The target is a protein from unclassified Elusimicrobiota, annotated as containing a methionyl/leucyl tRNA synthetase domain; the sequence here may be just one domain of it.

Target sequence: MFRVEVKCPRCGKSLMDKKHLIDGKPSIAVKLTYAGKNAMLYLSSIYGSYSVRTDLNIPKSKIAGFRCPHCDADLKSTRKCDICNAQMVAFDLKEGGQVQICSRRGCKKHIVEFENPQTELEAFYKSYIKAYGE

The binder is a nanobody, starting from this sequence: QVQLQESGGGVVGPGGSLRLACAFSGRTIDDFAMAWFRQTPGEERDFVAAIGSLSGKTSYGDFVEGRFTITRDNAKNTVNLQMNFLKPEDTADYYCAALDRGGEHFGELYWGQGTQVTVSS

Folding the sequences together gives this model.
């Protein structure tokens, strides 16, 4: 598992929150909306972790809204989750690339793309050779 | 279970063109960064081209020099490599690779069986 640092795809401001730790690391902080109510959502910055904290009770399987706490931009993407068909939510990676998560409460779908697919593929190939030998 | 099957390899003269295809099955290609690597006997696989999982951003190995184009077709669950202006140095086995960018199997790397490209001088 690895840690990500993210920013808003619209305004470019960091979404990291050092005051609210999840899994011992600064959280990803966004505004969560449901049924006319809103609250902050704090997500783990560890990719693959599902640890979260929020004061907004959303029933399991319901779709929530996700907005930037700085510019109030809607963070939804054009991609649909292949598990549950809800819209994905996008965050830009600080170093380039993007991570997306599902907007449905309880769905664990994530996907990431780093800025340079060559570097990504070569790094995983070298790790694969090291782990499995020849 | 993920499976990759390459096709389109063959013999061509210098300056010729080939189009490689990789059929992806078992899951949707949408969650994968896709790539082509090539290998000559006794060597590690060399990076040829890659296309990202989300944006479709592409990268190419330096030796490609603008001659190859990788594309993906998520509706057909395929990835292709158009190879133009082929040189004898491009002779190799070409492998399709898929890198899982999704949740449960993140970071798993899958390979096809390879397809031979021979550029006869």
């Amino acid at each position: 598992m690895f840690r990500v640092e993210v920013k808003c795809p619209r305004c470019g401001k960091s979404l990291m929150d050092k005051k609210h730790l999840i899994d011992g690391k600064p959280s990803i902080a966004v505004k969560l909306t449901y049924a006319g109510k809103n609250a902050m959502l704090y997500l783990s910055s560890i990719y693959g972790s599902y640890s979260v904290r929020t004061d907004l009770n959303i029933p399991k399987s319901k779709i929530a809204g996700f907005r930037c706490p700085h510019c109030d931009a809607d963070l939804k993407s054009t991609r649909k989750c292949d598990i549950c068909n809800a819209q994905m939510v996008a965050f830009d990676l600080k170093e380039g690339g993007q991570v997306q998560i599902c907007s449905r409460r309880g769905c664990k779908k994530h996907i990431v793309e780093f800025e340079n697919p060559q570097t990504e593929l070569e790094a995983f190939y070298k790790s694969y050779i090291k782990a499995y030998g020849e | 279970q993920v499976q990759l099957q390459e096709s389109g390899g063959g013999v061509v003269g210098p300056g010729g063109s080939l189009r490689l295809a990789c059929a992806f099955s078992g899951r949707t290609i949408d969650d994968f960064a896709m790539a082509w690597f090539r290998q000559t006997p006794g060597e590690e696989r060399d990076f040829v081209a890659a296309i990202g999982s989300l944006s479709g951003k592409t990268s190419y190995g330096d030796f490609v020099e603008g001659r190859f184009t990788i594309t993906r077709d998520n509706a057909k669950n395929t990835v292709n490599l158009q190879m133009n202006f082929l040189k004898p140095e491009d002779t190799a086995d070409y492998y399709c690779a898929a890198l899982d960018r999704g949740g449960e199997h993140f970071g798993e790397l899958y390979w096809g069986q390879g397809t031979q490209v021979t550029v006869s001088s």

The site on the target spans a helix carrying Leu121, Phe124 and Tyr125, a strand from His110 to Phe114, and a loop bearing Arg79 and Asp82. Numbering is sequential along each chain and follows no antibody scheme. Every structure and binding outcome here is computed, and none has been measured. Each variant is compared with the parent sequence, meaning the top-ranked design at that point.

## Variant 1: positions 52 and 99

Q: The binder's Gly52, in CDR2, grazes the target's Glu113 and Pro117, while Leu99, in CDR3, rests against the target's Glu120, Leu121 and Phe124. What do Gly52→Pro and Leu99→Ile do?

A: The pair is predicted to weaken binding greatly, and the parent sequence stays. The binder cannot be placed reliably. Proline restricts the backbone and isoleucine branches close to it, so either might spoil the fit.

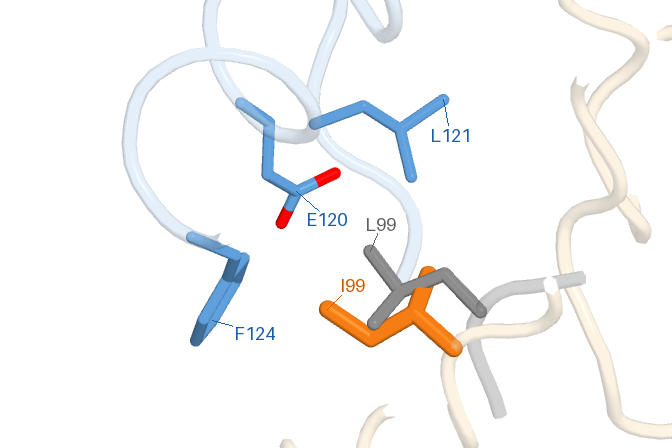
Leu99→Ile beside the target's Glu120, Leu121 and Phe124, with the old side chain gray, the new one orange and target residues blue. Throughout, dashed lines are the polar contacts of just the one model drawn; some don't hold up in repeat predictions, and the text doesn't count them.

## Variant 2: positions 99 and 107

Q: Alongside the binder's Leu99, CDR3's Gly107 just brushes the target's Phe124. How do Leu99→Asp and Gly107→Trp fare?

A: The variant ranks far lower and is dropped. No dependable complex emerges. Aspartate would bring negative charge near the target's Glu120, and tryptophan may lack room.

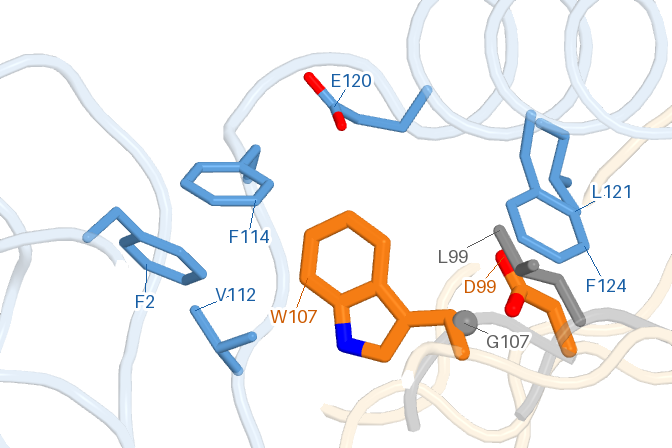
Leu99→Asp and Gly107→Trp near the target's Glu120, Leu121 and Phe124.

## Variant 3: positions 55 and 99

Q: The binder's Ser55, in CDR2, hydrogen-bonds to the target's Glu113 through both backbone and side chain. What follows from Ser55→Lys with Leu99→Trp at the helix contact?

A: Predicted binding weakens sharply, so neither is kept. The binder's placement is uncertain. Lysine removes a bonding hydroxyl, and tryptophan could crowd the helix.

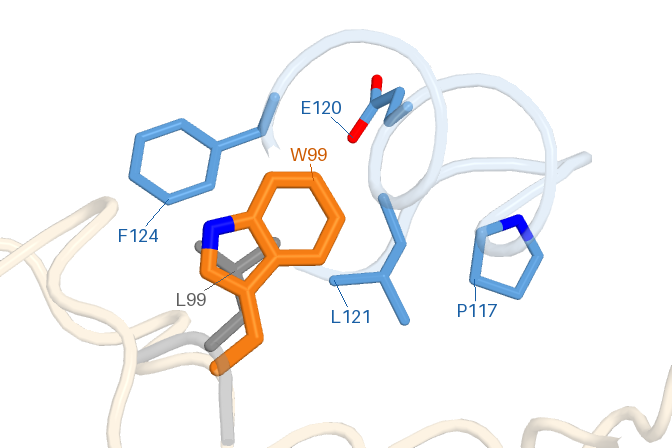
Leu99→Trp with the target's Pro117, Glu120, Leu121 and Phe124.

## Variant 4: positions 35 and 53

Q: The binder's Ala35, at the end of CDR1, touches the target's Leu121, and CDR2's Ser53 skims the target's Arg79 and Ile111 through Glu113. What about Ala35→Pro with Ser53→Tyr?

A: This ranks far below the parent sequence, which stands. There is no trustworthy model of the complex. Proline may disturb the nanobody's own strand, or tyrosine may be too bulky.

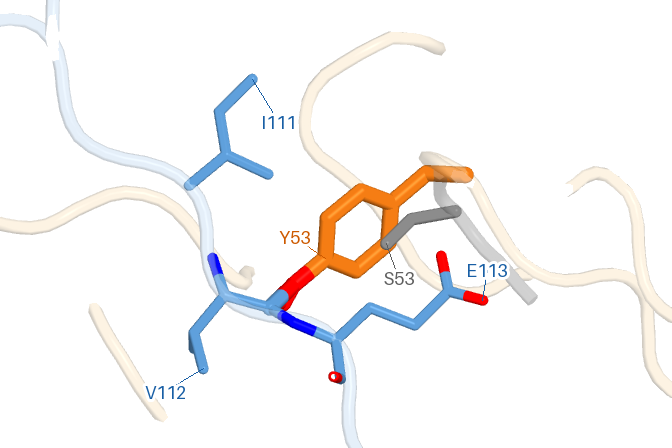
Ser53→Tyr beside the target's Ile111, Val112 and Glu113.

## Variant 5: positions 30 and 57

Q: In CDR1, the binder's Asp30 makes a backbone hydrogen bond to the target's Arg79. In CDR2, Lys57 forms a salt bridge and a hydrogen bond with the target's Glu115. What comes of Asp30→Gln and Lys57→Met?

A: They are predicted to weaken binding and are set aside. The binding arrangement is unresolved. Methionine cannot make the salt bridge, a plausible cost, though glutamine may contribute too.

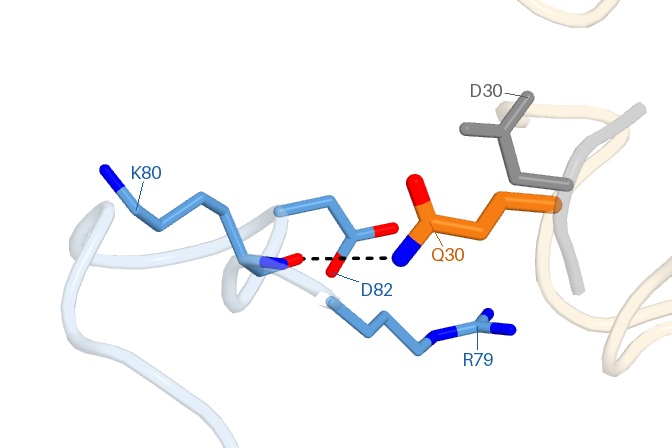
Asp30→Gln near the target's Arg79, Lys80 and Asp82.

## Variant 6: positions 30 and 101

Q: The binder's Arg101, in CDR3, forms a salt bridge with the target's Glu120, contacts its Ile111 and Phe124, and uses its backbone to bond to the target's Tyr47 and Val112. How does Arg101→Glu fare with Asp30→Ser, beside the target's Arg79?

A: The variant ranks higher and becomes the parent sequence. Ser30 adds a side-chain hydrogen bond to the target's Arg79, and the binder's Ser53 gains bonds to the target's Glu113. Glu101 keeps the backbone pairing with Val112 but loses the salt bridge and sits near two like charges, the target's Glu113 and Glu120. The new bonds may outweigh that cost, but neither change can be credited alone.

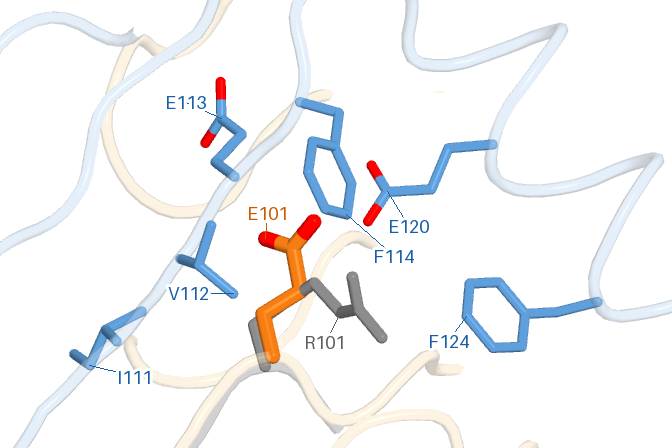
Arg101→Glu among the target's Ile111, Val112, Glu113 and Glu120.

## Variant 7: positions 35 and 50

Q: The binder's Ala35 and CDR2's Ala50 both touch the target's Leu121, and Ala50 also meets the target's Pro117. What do Ala35→Leu and Ala50→Leu do?

A: A large drop in predicted binding leaves the parent sequence in place. The complex is not modelled convincingly. The helix probably sits too close for two larger side chains.

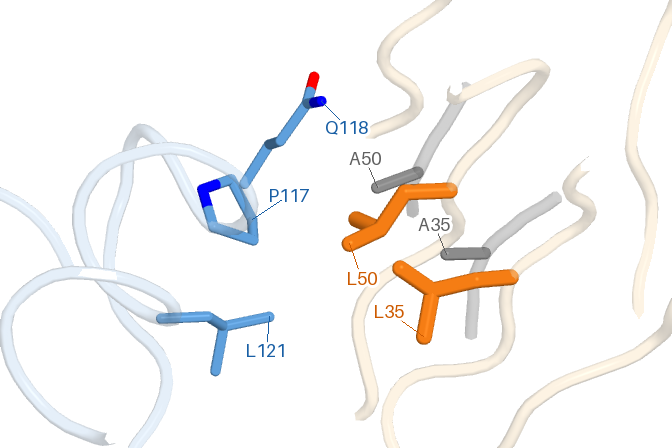
Ala50→Leu and Ala35→Leu facing the target's Pro117, Gln118 and Leu121.

## Variant 8: positions 54 and 109

Q: The binder's Leu54, in CDR2, nestles among the target's Arg79, Gln98, Gln100, Ile111 and Glu113. CDR3's Leu109 leans on the target's Tyr125 and Tyr128. What happens with Leu54→Lys and Leu109→Val?

A: The variant ranks much lower and is discarded. Its docking is unreliable. Lysine would put positive charge beside Arg79, while valine may be too short to reach the tyrosines.

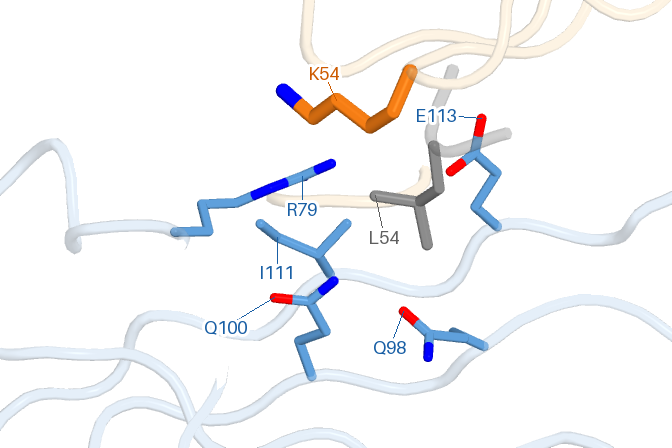
Leu54→Lys among the target's Arg79, Gln98, Gln100, Ile111 and Glu113.

## Variant 9: position 109

Q: What does Leu109→Pro do alone, where the binder meets the target's Tyr125 and Tyr128?

A: It is predicted to weaken binding severely and is not kept. No clear binding mode remains. Proline likely gives up leucine's reach to the aromatic rings and may distort the base of CDR3.

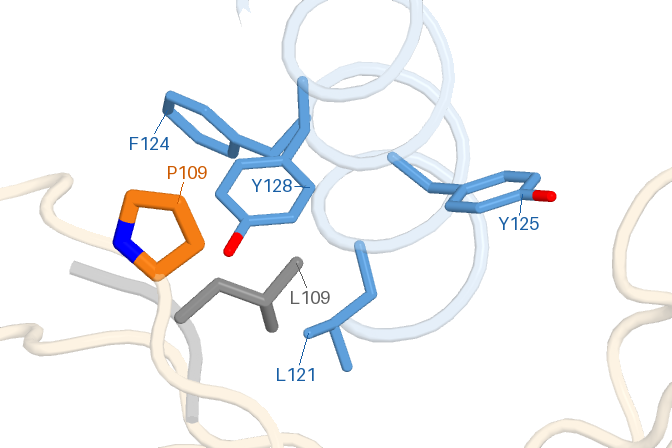
Leu109→Pro near the target's Phe124, Tyr125 and Tyr128.

## Variant 10: position 31

Q: The binder's Asp31, in CDR1, forms salt bridges with the target's Arg79 and Lys109 but lies near the target's negative Asp82. What is the effect of Asp31→Tyr?

A: This change is predicted to strengthen binding and is carried forward. Tyr31 lies against all three residues and the target's Ile111, and hydrogen-bonds to the backbone of the target's Lys80. Broader contact and relief from repulsion apparently outweigh the lost salt bridges, even with the binder's Arg27 now near the target's positive Lys109.

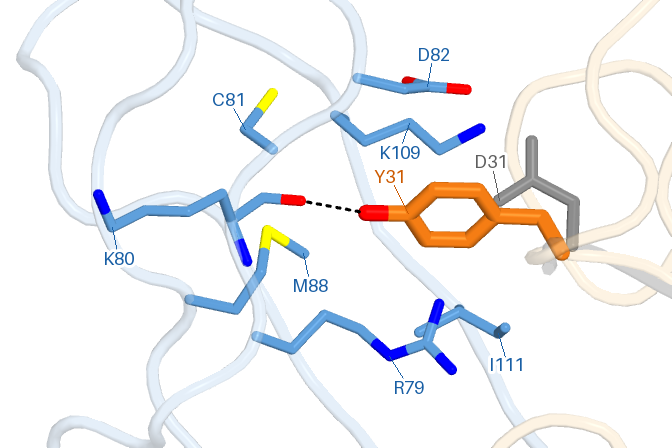
Asp31→Tyr among the target's Arg79, Lys80, Asp82, Lys109 and Ile111.

## Variant 11: positions 28 and 53

Q: The binder's Thr28, in CDR1, touches the target's Asp82. Ser53 bonds through its backbone to the target's Arg79 and Glu113, and through its hydroxyl to Glu113. How do Thr28→Asn and Ser53→Ala fare?

A: They rank far higher, and both join the parent sequence. Asn28 adds a hydrogen bond to Asp82, and Ala53 retains both backbone bonds. The binder's Tyr31 loses its contacts with the target's Arg79 and Lys80. The new bond may help and the hydroxyl seems dispensable, but the contacts do not fully explain so large a gain.

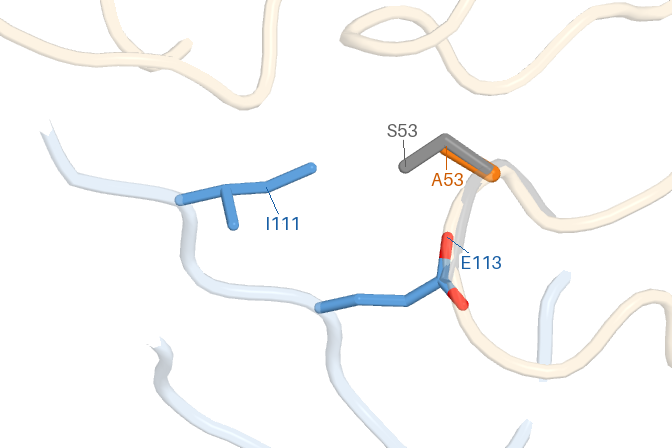
Ser53→Ala beside the target's Ile111 and Glu113.

## Variant 12: positions 103 and 106

Q: In CDR3, the backbone of the binder's Gly103 bonds to the target's Tyr47 and His110, while Phe106 contacts the target's Phe2, Tyr47, Val112, Phe114 and Phe124. What about Gly103→Tyr with Phe106→Leu?

A: Predicted binding weakens markedly, and the parent sequence is retained. Tyr103 gains contacts, including the target's Gly48 and Tyr50, but loses the bond to Tyr47. Leu106 no longer reaches Phe114 or Phe124, and the binder's Asn28 lets go of the target's Asp82. A less well filled aromatic cluster may be part of the cost.

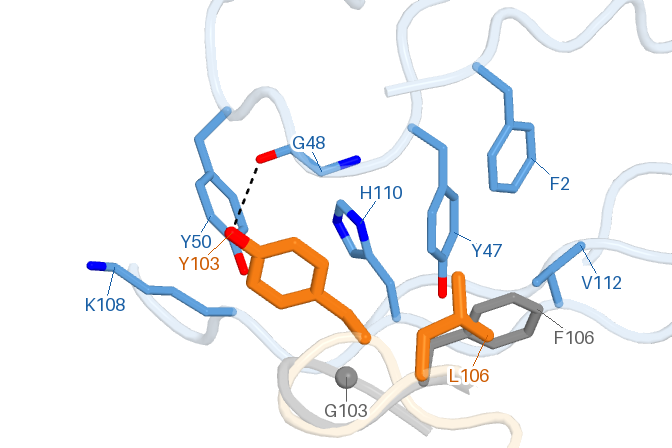
Phe106→Leu and Gly103→Tyr with the target's Phe2, Tyr47, Tyr50, His110 and Val112.

## Variant 13: positions 35 and 99

Q: The binder's Ala35 and Leu99 share contact with the target's Leu121. What follows from Ala35→Leu and Leu99→Gln?

A: The pair ranks far lower and is left behind. The prediction settles on no credible complex. Crowding at position 35 or a polar amide against the hydrophobic helix face could be responsible.

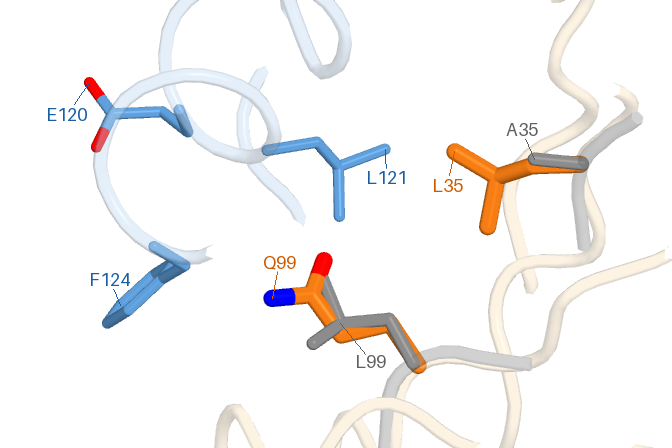
Leu99→Gln and Ala35→Leu near the target's Glu120, Leu121 and Phe124.

## Variant 14: position 99

Q: The binder's Leu99 touches the target's acidic Glu120 as well as its Leu121 and Phe124. What does Leu99→Arg do alone?

A: It is predicted to weaken binding greatly, so leucine stays. Arg99 keeps those neighbors and adds a salt bridge to Glu120. However, the binder's Phe47 and Ala50 lose the target's Leu121, and Lys57 loses the target's Pro117. Arginine probably disturbs how the helix seats.

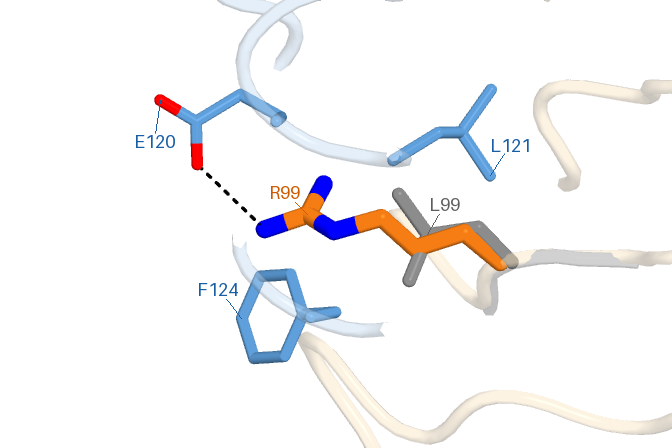
Leu99→Arg against the target's Glu120, Leu121 and Phe124.

## Variant 15: positions 52 and 57

Q: The binder's Gly52 lies lightly against the target's Glu113 and Pro117, and Lys57 pairs with the target's Glu115 while touching Pro117. How do Gly52→Lys and Lys57→Ile fare?

A: The variant falls far down the ranking and is not adopted. Its position on the target is in doubt. Position 52 may have little room beyond glycine, and isoleucine forfeits the salt bridge.

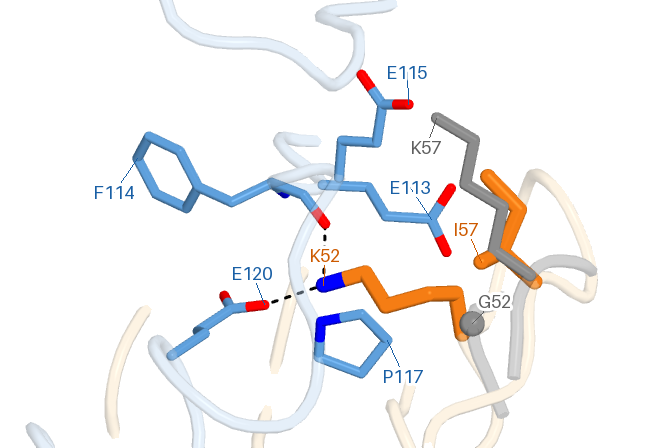
Gly52→Lys and Lys57→Ile near the target's Glu113, Glu115 and Pro117.

## Variant 16: positions 30 and 99

Q: The binder's Ser30 hydrogen-bonds to the target's Arg79, and Leu99 meets the helix. What comes of Ser30→Thr with Leu99→Phe?

A: Binding is predicted to weaken steeply, and neither is kept. Both new residues preserve the old contacts, yet the binder's Phe47 and Ala50 again lose the target's Leu121. The resemblance to Leu99→Arg suggests that bulk at 99 shifts the helix, though threonine's role is not isolated.

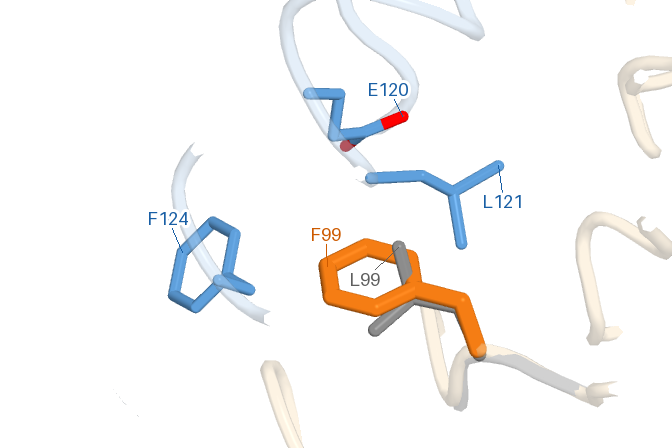
Leu99→Phe against the target's Glu120, Leu121 and Phe124.

## Variant 17: position 54

Q: What does Leu54→His do alone, where the binder contacts the target's Arg79, Gln98, Gln100, Ile111 and Glu113?

A: It ranks far lower, and the parent sequence stands. His54 hydrogen-bonds to Arg79 and stays with Glu113, but loses Gln98, Gln100 and Ile111. The binder's Asn28 also loses its bond to the target's Asp82. Leucine's nonpolar fit seems worth more than the added polar bond.

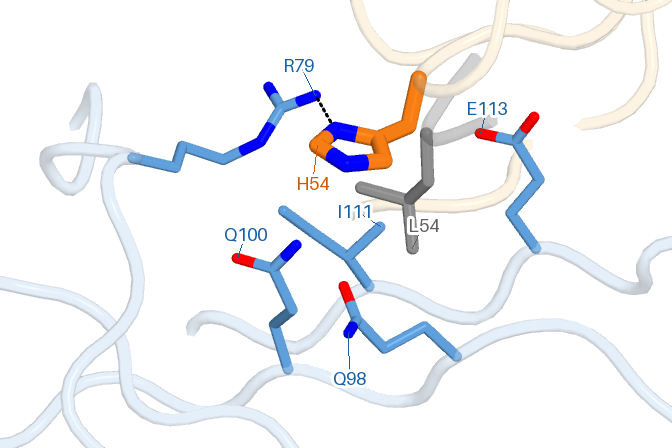
Leu54→His among the target's Arg79, Gln98, Gln100, Ile111 and Glu113.

## The resulting design

The best design is variant 11, carrying Thr28→Asn, Asp30→Ser, Asp31→Tyr, Ser53→Ala and Arg101→Glu. It ranks far above the start, and its interface is predicted with confidence.

Final sequence: QVQLQESGGGVVGPGGSLRLACAFSGRNISYFAMAWFRQTPGEERDFVAAIGALSGKTSYGDFVEGRFTITRDNAKNTVNLQMNFLKPEDTADYYCAALDEGGEHFGELYWGQGTQVTVSS

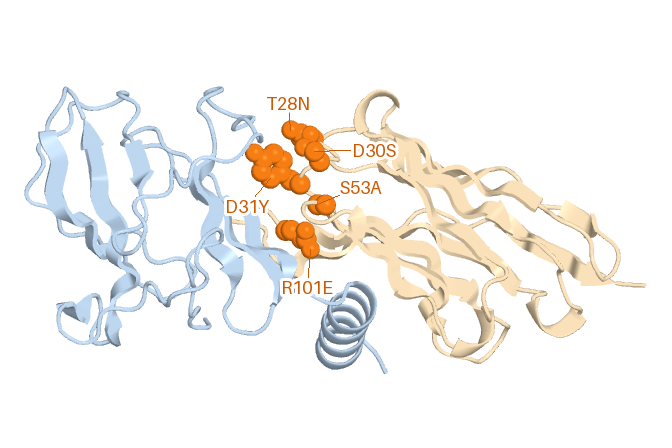
The whole final complex, with the target pale blue, the binder pale orange and side chains that differ from the start as orange spheres.

## What this target wants

Along the target's helix, the predictions favor a close hydrophobic fit: leucines at binder positions 99 and 109, alanines at 35 and 50, and the framework's Phe37, Phe47 and Trp111, which are never varied here. Every variant replacing Leu99 ranks far lower, although only arginine is tried alone.

Around the target's strand, they favor Leu54 and the aromatic Phe106, small residues at binder positions 52, 53 and 103, and backbone hydrogen bonds from CDR2 and CDR3. The binder's Ser55 and Lys57 complement the target's Glu113 and Glu115. Much of this evidence comes from paired changes, and Glu101 is carried forward without proof that its charge helps.

At the target's Arg79–Asp82 loop, the predictions favor neutral hydrogen-bonding side chains in CDR1: Asn28, Ser30 and Tyr31, with only tyrosine's benefit shown separately. They argue against prolines at the positions tried, extra bulk against the helix, and trading a well-fitted leucine for a salt bridge or hydrogen bond.